# Shaping a minibinder for a Prevotella DUF2059 protein

Our target is a DUF2059 domain-containing protein from Prevotella.

Target sequence: MNKEEAIKDLVNSFFIEFTKETIIKEVGKMPEQLEPKILKQIMLEHYEDIANAFHQSVYPQIAAINGIKTNDTTKEITPDMMKSVCMSETLFNTMVDTYRKNFIALLQGRMP

Starting binder sequence: DRRVRFAALLDGLESLGEEALAPAEAAGDDSPRGRRRIATTRWNLRFLRMLKAVVRERIARRAQ

Co-folded model of the target and the binder:
């Protein structure tokens, strides 16, 4: 998948994942009022915050299930550790729902 | 279905990280903040790529 297709899919998946009604309630704008290129530009301007929100939503869950303390810098998350979360419907859904909430909060702080 | 949407999200986050990294590397910012930004972005891309591969493998196995 090329870069432009991936960004378009990110925008579309965001609206599918967080329904337009949820976005309107939390962000105060209709999703159709945000062109995909404008939303991408906002995301690029705030990439460090978006990346940190993703890390805070995902890394601790994978680490905790695999017995890794959050202050242990000697251990890296491996694909097998990621499988332990992704193979469970409950753990996977919790991870996605946590990220969704953090991402909505970011958009509420950054909408022009 | 949620896994497919999550894989697409990971694809998009990977693309955003690549677009963020290229100018930061080209600017050559050697300040502590600049070095930390580049290192964090590289680490996040590695993490996203691994996670995406795991999710895509799960999607493929369920389709069998």
């Amino acid at each position: 998948m090329n870069k432009e297709e991936a960004i378009k899919d990110l925008v579309n998946s965001f609206f599918i994942e967080f329904t337009k009604e949820t976005i309107i309630k939390e962000v105060g704008k209709m999703p159709e009022q945000l062109e995909p290129k404008i939303l991408k530009q906002i995301m690029l301007e705030h990439y460090e915050d978006i990346a940190n929100a993703f890390h805070q939503s995902v890394y601790p869950q994978i680490a905790a299930i695999n017995g890794i303390k959050t202050n242990d810098t000697t251990k890296e998350i491996t694909p097998d550790m990621m499988k332990s979360v992704c193979m469970s419907e409950t753990l996977f859904n919790t991870m996605v729902d946590t990220y969704r909430k953090n991402f909505i909060a970011l958009l509420q702080g950054r909408m022009p | 279905d949620r896994r497919v949407r999550f894989a697409a999200l990971l694809d998009g986050l990977e693309s955003l990280g690549e677009e963020a990294l290229a100018p930061a590397e080209a600017a050559g910012d050697d300040s502590p903040r600049g070095r930390r930004r580049i290192a964090t972005t590289r680490w996040n891309l590695r993490f996203l790529r691994m996670l995406k591969a795991v999710v895509r493998e799960r999607i493929a196995r369920r389709a069998q």

Every structure and every effect on binding here is a computer prediction, with nothing measured.

## The first helix and the target's aromatic residues

We begin with F6E. On the binder's first helix, F6 nestles among the target's F54, F92, M95 and V96. Our note on F6E: predicted binding goes down sharply. The model cannot place this variant reliably, so we have no new contacts to read. Most likely, a charged carboxylate is costly to bury among such oily side chains. The starting design remains the current lead.

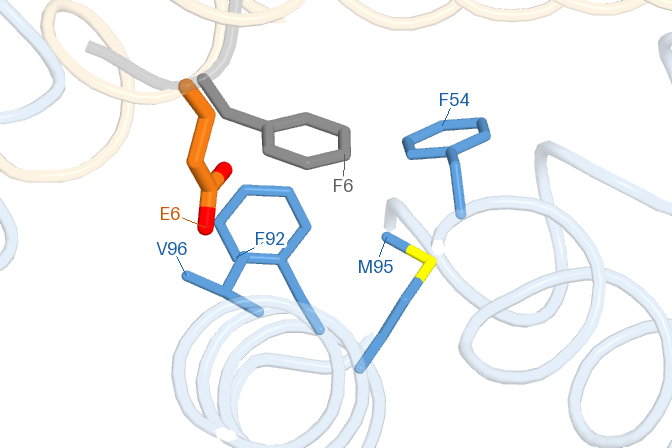
F6E, laid onto the earlier design's pose, with the old side chain in gray, the new one in orange, and target F54, F92, M95 and V96 in blue. Only one of the repeated predictions is pictured each time, with dashes for its possible hydrogen bonds; the text counts only contacts that most of the models share.

The next step combines D11Y, L13N and L16A on the same helix. D11 grazes target M1 and A6, L13 rests on F54, and L16 lies against M43, L44 and Y47. This variant is one to drop, predicted to bind far worse, and it finds no trustworthy position on the target. Losing the leucines plausibly strips away hydrophobic packing, but we cannot single out any one substitution.

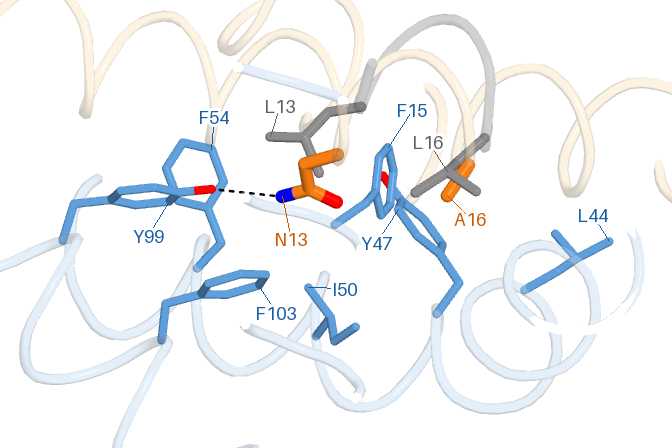
L16A and L13N near target F15, L44, Y47, F54 and F103.

## Charged and hydrophobic contacts on both helices

On the second helix, take R46N. The binder's arginine forms a salt bridge with target E76. After R46N, we expect about the same affinity as the current lead, which stays in place. The asparagine finds no lasting partner, so the bridge seems to contribute little, as is common for ion pairs that compete with water.

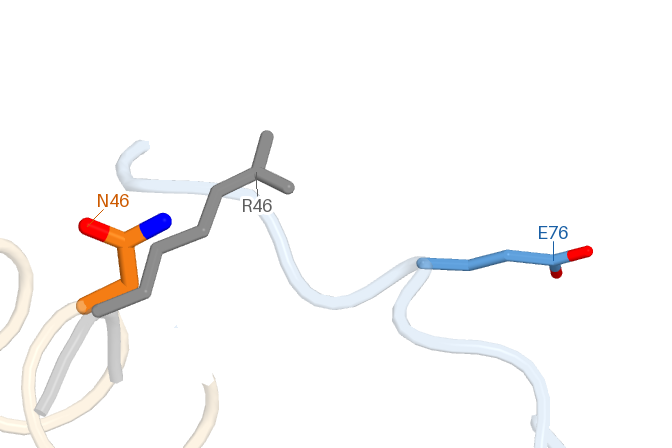
R46N beside target E76.

Now return to binder F6, among target F54, F92, M95 and V96, and consider F6M. Its predicted affinity, set against the current lead, comes out far behind, with no dependable bound structure. Methionine is hydrophobic, yet it fails as glutamate does. The site probably wants the broad, rigid shape of a ring as well as its oiliness.

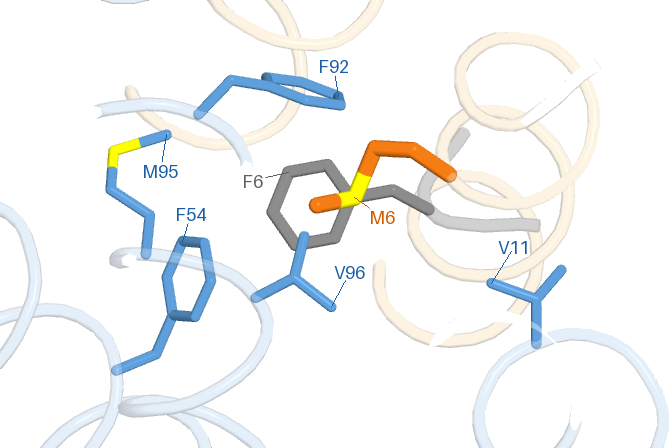
F6M among target V11, F54, F92, M95 and V96.

One helical turn earlier comes R2Y. Binder R2 hydrogen-bonds to target N93, leans on N93 and V96, and forms a salt bridge with D97. If R2Y is tested, the prediction is that it falls behind the current lead. The tyrosine keeps only the packing against N93, which suggests that the polar bonds and the reach toward V96 and D97 are useful.

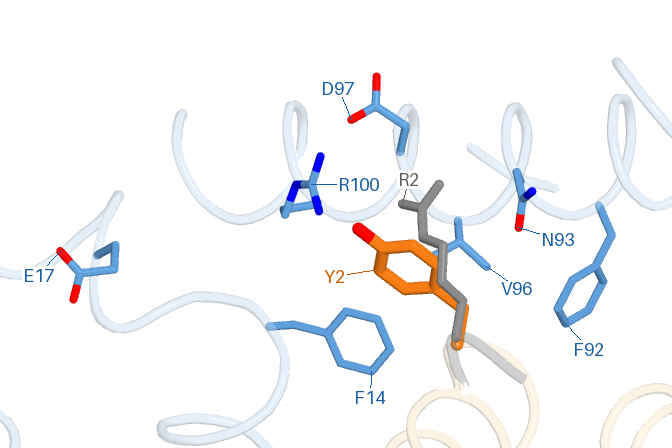
R2Y with target N93, V96, D97 and R100.

## The middle of each helix

Next is S15W, where the binder's small serine sits against target K3 and I7. The model's output for S15W: essentially unaltered binding, so we keep serine. The tryptophan meets target K40 instead, while binder R5 picks up target F14 and binder L9 leaves target L10. These exchanges may simply cancel.

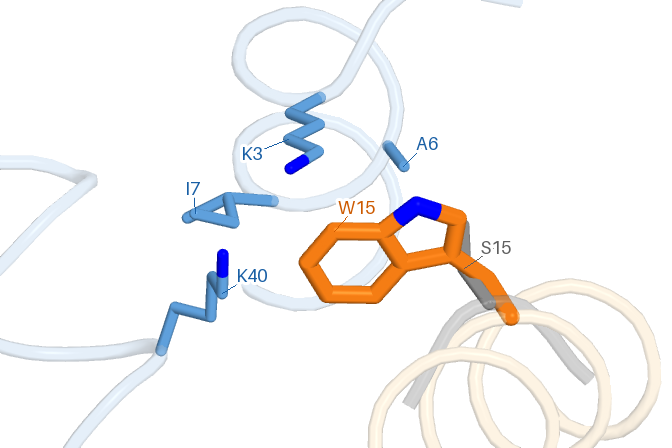
S15W with target K3, A6, I7 and K40.

Next door we have L16Y, replacing the leucine that touches target M43, L44 and Y47. The note here reads: predicted binding goes down. Tyrosine touches those same residues, though binder L9 again loses target L10. That loss is tolerated in the previous step, so the contacts don't explain this result. Perhaps the larger, more polar ring fits less comfortably.

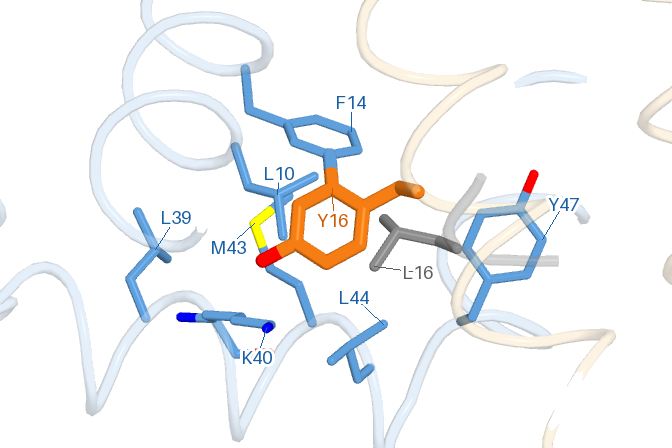
L16Y with target K40, M43, L44 and Y47.

What about the same exchange on the second helix, L48Y? Binder L48 rests against target F54. For this variant, the prediction is no real gain or loss, and leucine stays. Tyrosine still reaches F54, although binder L51 no longer does. The position appears to have room for a bigger side chain.

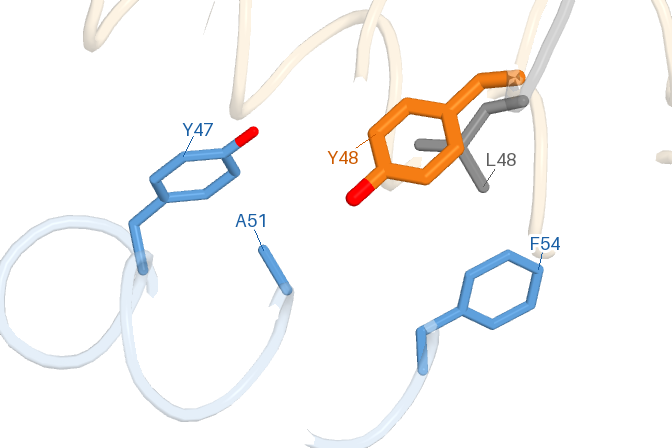
L48Y with target Y47, A51 and F54.

## Along the second helix

Near the binder's C-terminus, R58E reverses the charge of a residue lying against target M87. After R58E, the binder shows a predicted gain in affinity over the current lead. Glutamate keeps the M87 contact, and binder R62 adds a hydrogen bond to the M87 backbone. One reading is that a negative charge, a turn away from R62, helps hold that arginine in position. We carry R58E forward.

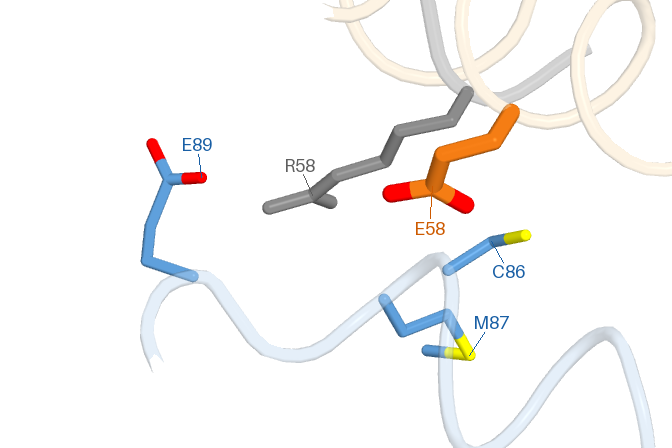
R58E with target C86, M87 and E89.

On that background comes F47L. Binder F47 touches target F54, V58, Y59 and M82. The variant's computed affinity comes out about even with the current lead, so phenylalanine stays. Leucine contacts target F54, H55 and M82; binder L51 now reaches V58, while binder F6 loses F54. A neighbour can apparently cover some of the surface that the ring vacates.

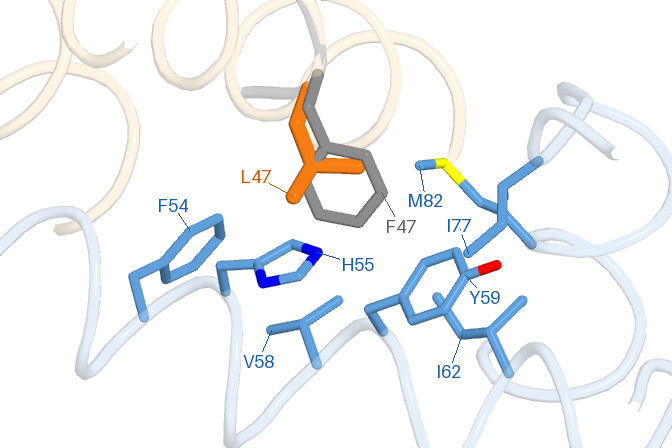
F47L with target F54, H55, V58, Y59 and M82.

## The binder's termini and target E89

This step combines R2Q, R5E and R62I. Binder R2 engages target N93, V96 and D97, close to the like charge of R100. Binder R5 brushes target E17, and R62 bonds to the target's M87 backbone and pairs with E89. If tested, the combination is expected to trail the current lead.

Q2 hydrogen-bonds to target N93 and R100, and E5 pairs with R100. But I62 has no steady partner, and binder R3 also loses its bridge to E89. Giving up the links to acidic D97 and E89 may outweigh the gains, though the substitutions cannot be judged separately.

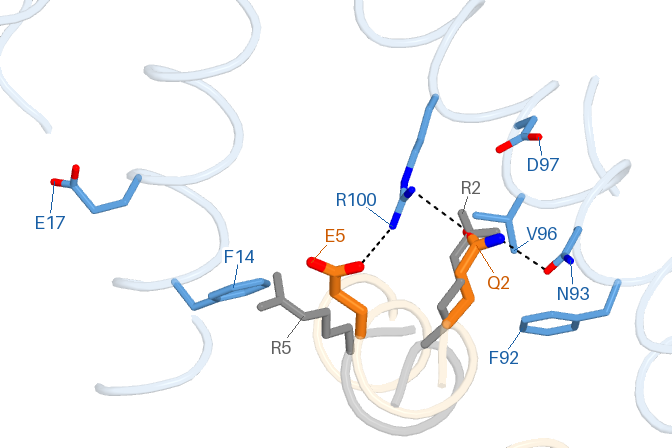
R2Q and R5E with target E17, N93, D97 and R100.

Now consider R3V alone. Binder R3 hydrogen-bonds to the backbone of target C86 and S88, pairs with E89 and lies on F92. The model returns impaired binding. Valine only skims F92 and the binder shifts, with R2 losing target V96 and D97, and F6 losing M95. Some contacts form elsewhere, but a short, branched side chain probably lacks the reach to anchor this end.

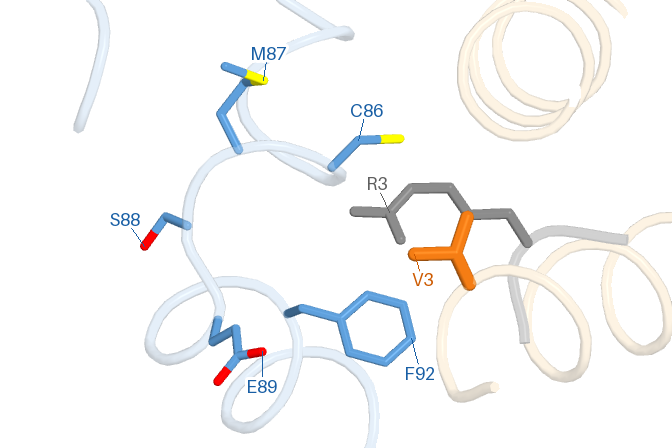
R3V with target C86, S88, E89 and F92.

## Around target F54 and Y99

Back at binder L48, which touches target F54, the substitution is L48V. Our note on this one: predicted binding stays put, and so does the current lead. Valine keeps the F54 contact, while binder R2 and R5 gain target E17 and I16, respectively. With leucine, tyrosine and valine all comparable, size seems to matter little here.

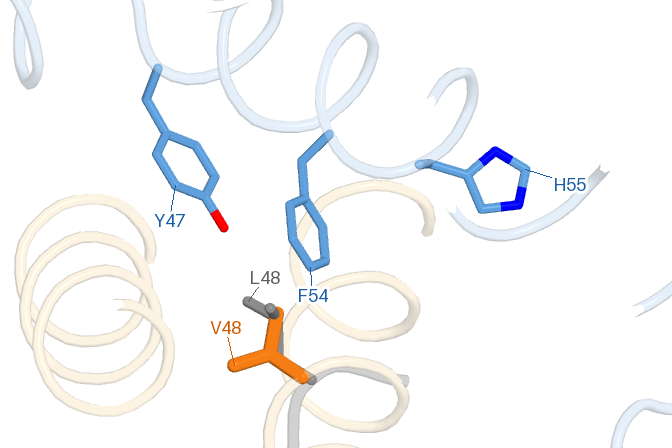
L48V with target Y47, F54 and H55.

On the first helix we turn to L9D. In the current lead, this leucine sits against target F14 and Y99. The L9D variant is a keeper, predicted to bind far better. The aspartate packs against target L10 and Y99, hydrogen-bonds to Y99 and forms a salt bridge with R100. Binder F6 gains Y99 too, and binder R5 pairs with the target's own D9, though it also approaches the positive R100.

Why should an acid suit position 9 and not position 6? Presumably because here it has both a hydrogen-bond donor and an opposite charge within reach. The current lead now carries L9D and R58E.

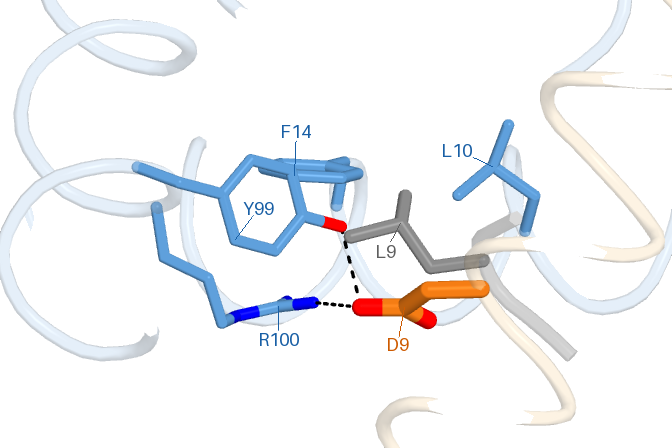
L9D with target L10, F14, Y99 and R100.

Next come R5A, L13N and T40F together. Binder R5 pairs with target D9, and T40 touches target E48. Binder L13 lies among target L10, F54 and F103, its backbone hydrogen-bonded to Y47. After these substitutions, we see a modelled loss in affinity relative to the current lead.

A5 has no stable contact, N13 only brushes its surroundings, and F40 settles on target A51 and N52. Both variants containing L13N fare worse, which hints that position 13 needs hydrophobic bulk, but neither isolates it.

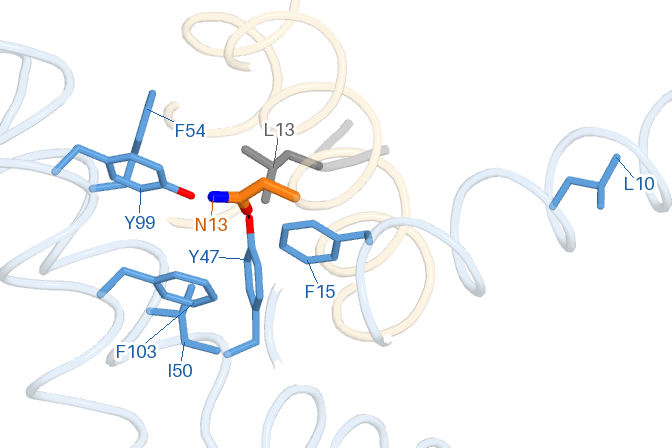
L13N with target L10, Y47, F54 and F103.

## Along the first helix

Here we combine R2Q, R3Y and G17A. Binder R2 holds target N93 and D97, R3 engages C86, E89 and F92, and G17 scarcely reaches Y47. Set against the current lead, predicted affinity comes out roughly even, and none is carried forward.

Q2 hydrogen-bonds to target D97, Y3 keeps the bond to the C86 backbone while lying against E89 and F92, and A17 rests on Y47. Other contacts come and go. In this combination, at least, neutral side chains seem able to stand in for the arginines by reaching the same partners.

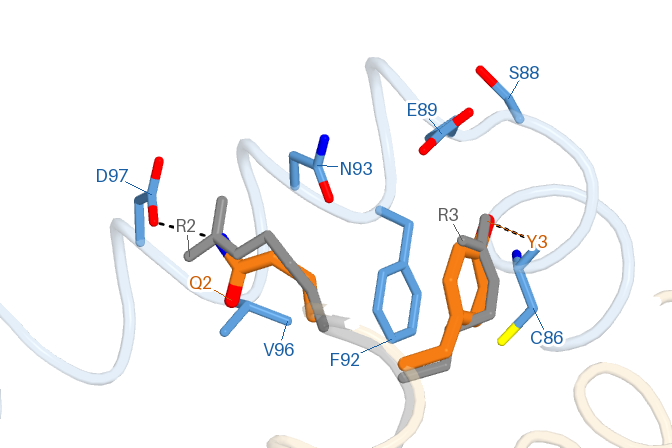
R3Y and R2Q with target C86, E89, F92, N93 and D97.

With D11E, we lengthen a binder side chain that only grazes target A6. If tested, it is expected to come out level with the current lead, so aspartate stays. Glutamate makes fuller contact with A6, but that small patch probably adds too little to matter.

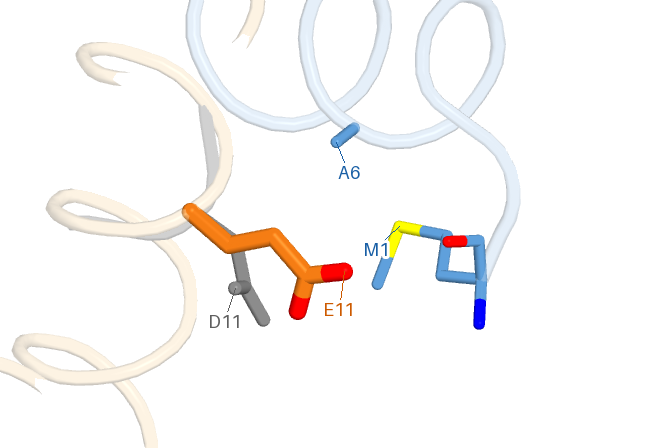
D11E with target M1 and A6.

Farther along the helix are A20H, P23R and A24L. Binder A20 touches target Y47, while P23 and A24 have no consistent contact with the target. The model's output for this trio: improved binding, and all three are kept.

H20 lies against target Y47 and E48 and hydrogen-bonds to E48; R23 and L24 merely brush L44 and E48, respectively. Binder R37 gains a salt bridge to E48, while the losses include binder E19's bridge to target K40. Closer engagement of E48 may explain the gain, and replacing proline may steady the helix, but we cannot divide the credit.

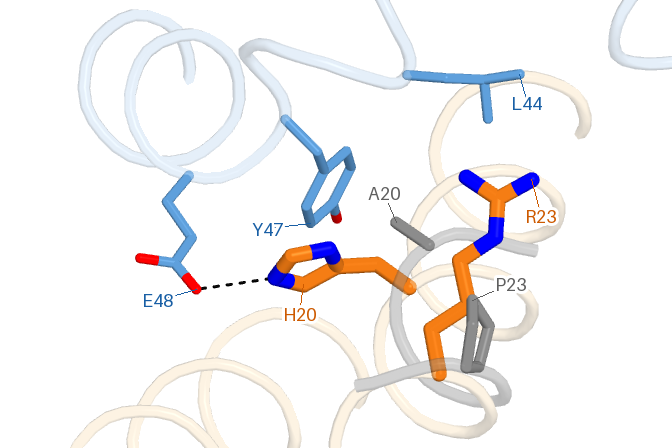
A20H and P23R with target L44, Y47 and E48.

## The interface as a whole

The best design of the series carries L9D, A20H, P23R, A24L and R58E. Its interface is modelled with confidence, and it is predicted to bind far better than the start.

Final binder sequence: DRRVRFAADLDGLESLGEEHLARLEAAGDDSPRGRRRIATTRWNLRFLRMLKAVVREEIARRAQ

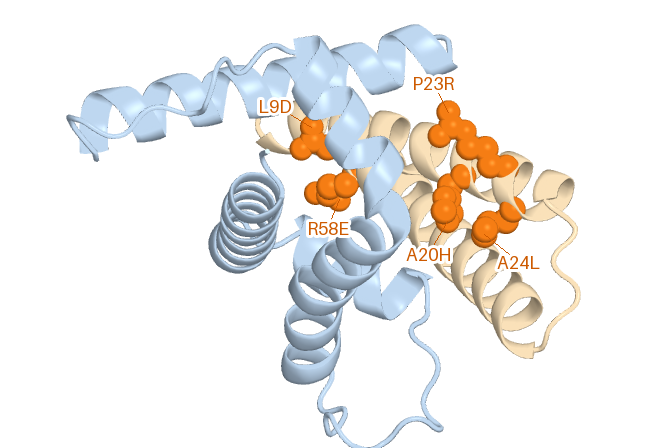
The whole final complex, with the target in pale blue, the binder in pale orange and the side chains that differ from the start as orange spheres.

So what does this target want? The predictions favor a hydrophobic core with phenylalanine at binder position 6, set among target F54, F92, M95 and V96. They favor leucine at 16 and, less certainly, at 13. Binder positions 47 and 48 also meet F54, but accept smaller hydrophobic side chains.

Around that core, they favor polar groups with partners in reach, above all aspartate at binder position 9, facing target Y99 and R100. Glutamate is preferred to arginine at 58, beside binder R62. Positions 2 and 3 suit long, hydrogen-bonding side chains that reach target D97 and the C86 backbone. Histidine at 20, facing target E48, is favored in company with binder R23 and L24. The substitutions made singly at 11, 15 and 46 change little.

The predictions advise against glutamate or methionine at binder position 6, tyrosine at 2 or 16, and valine at 3. They also counsel caution with combinations that make position 13 polar or let go of target E89.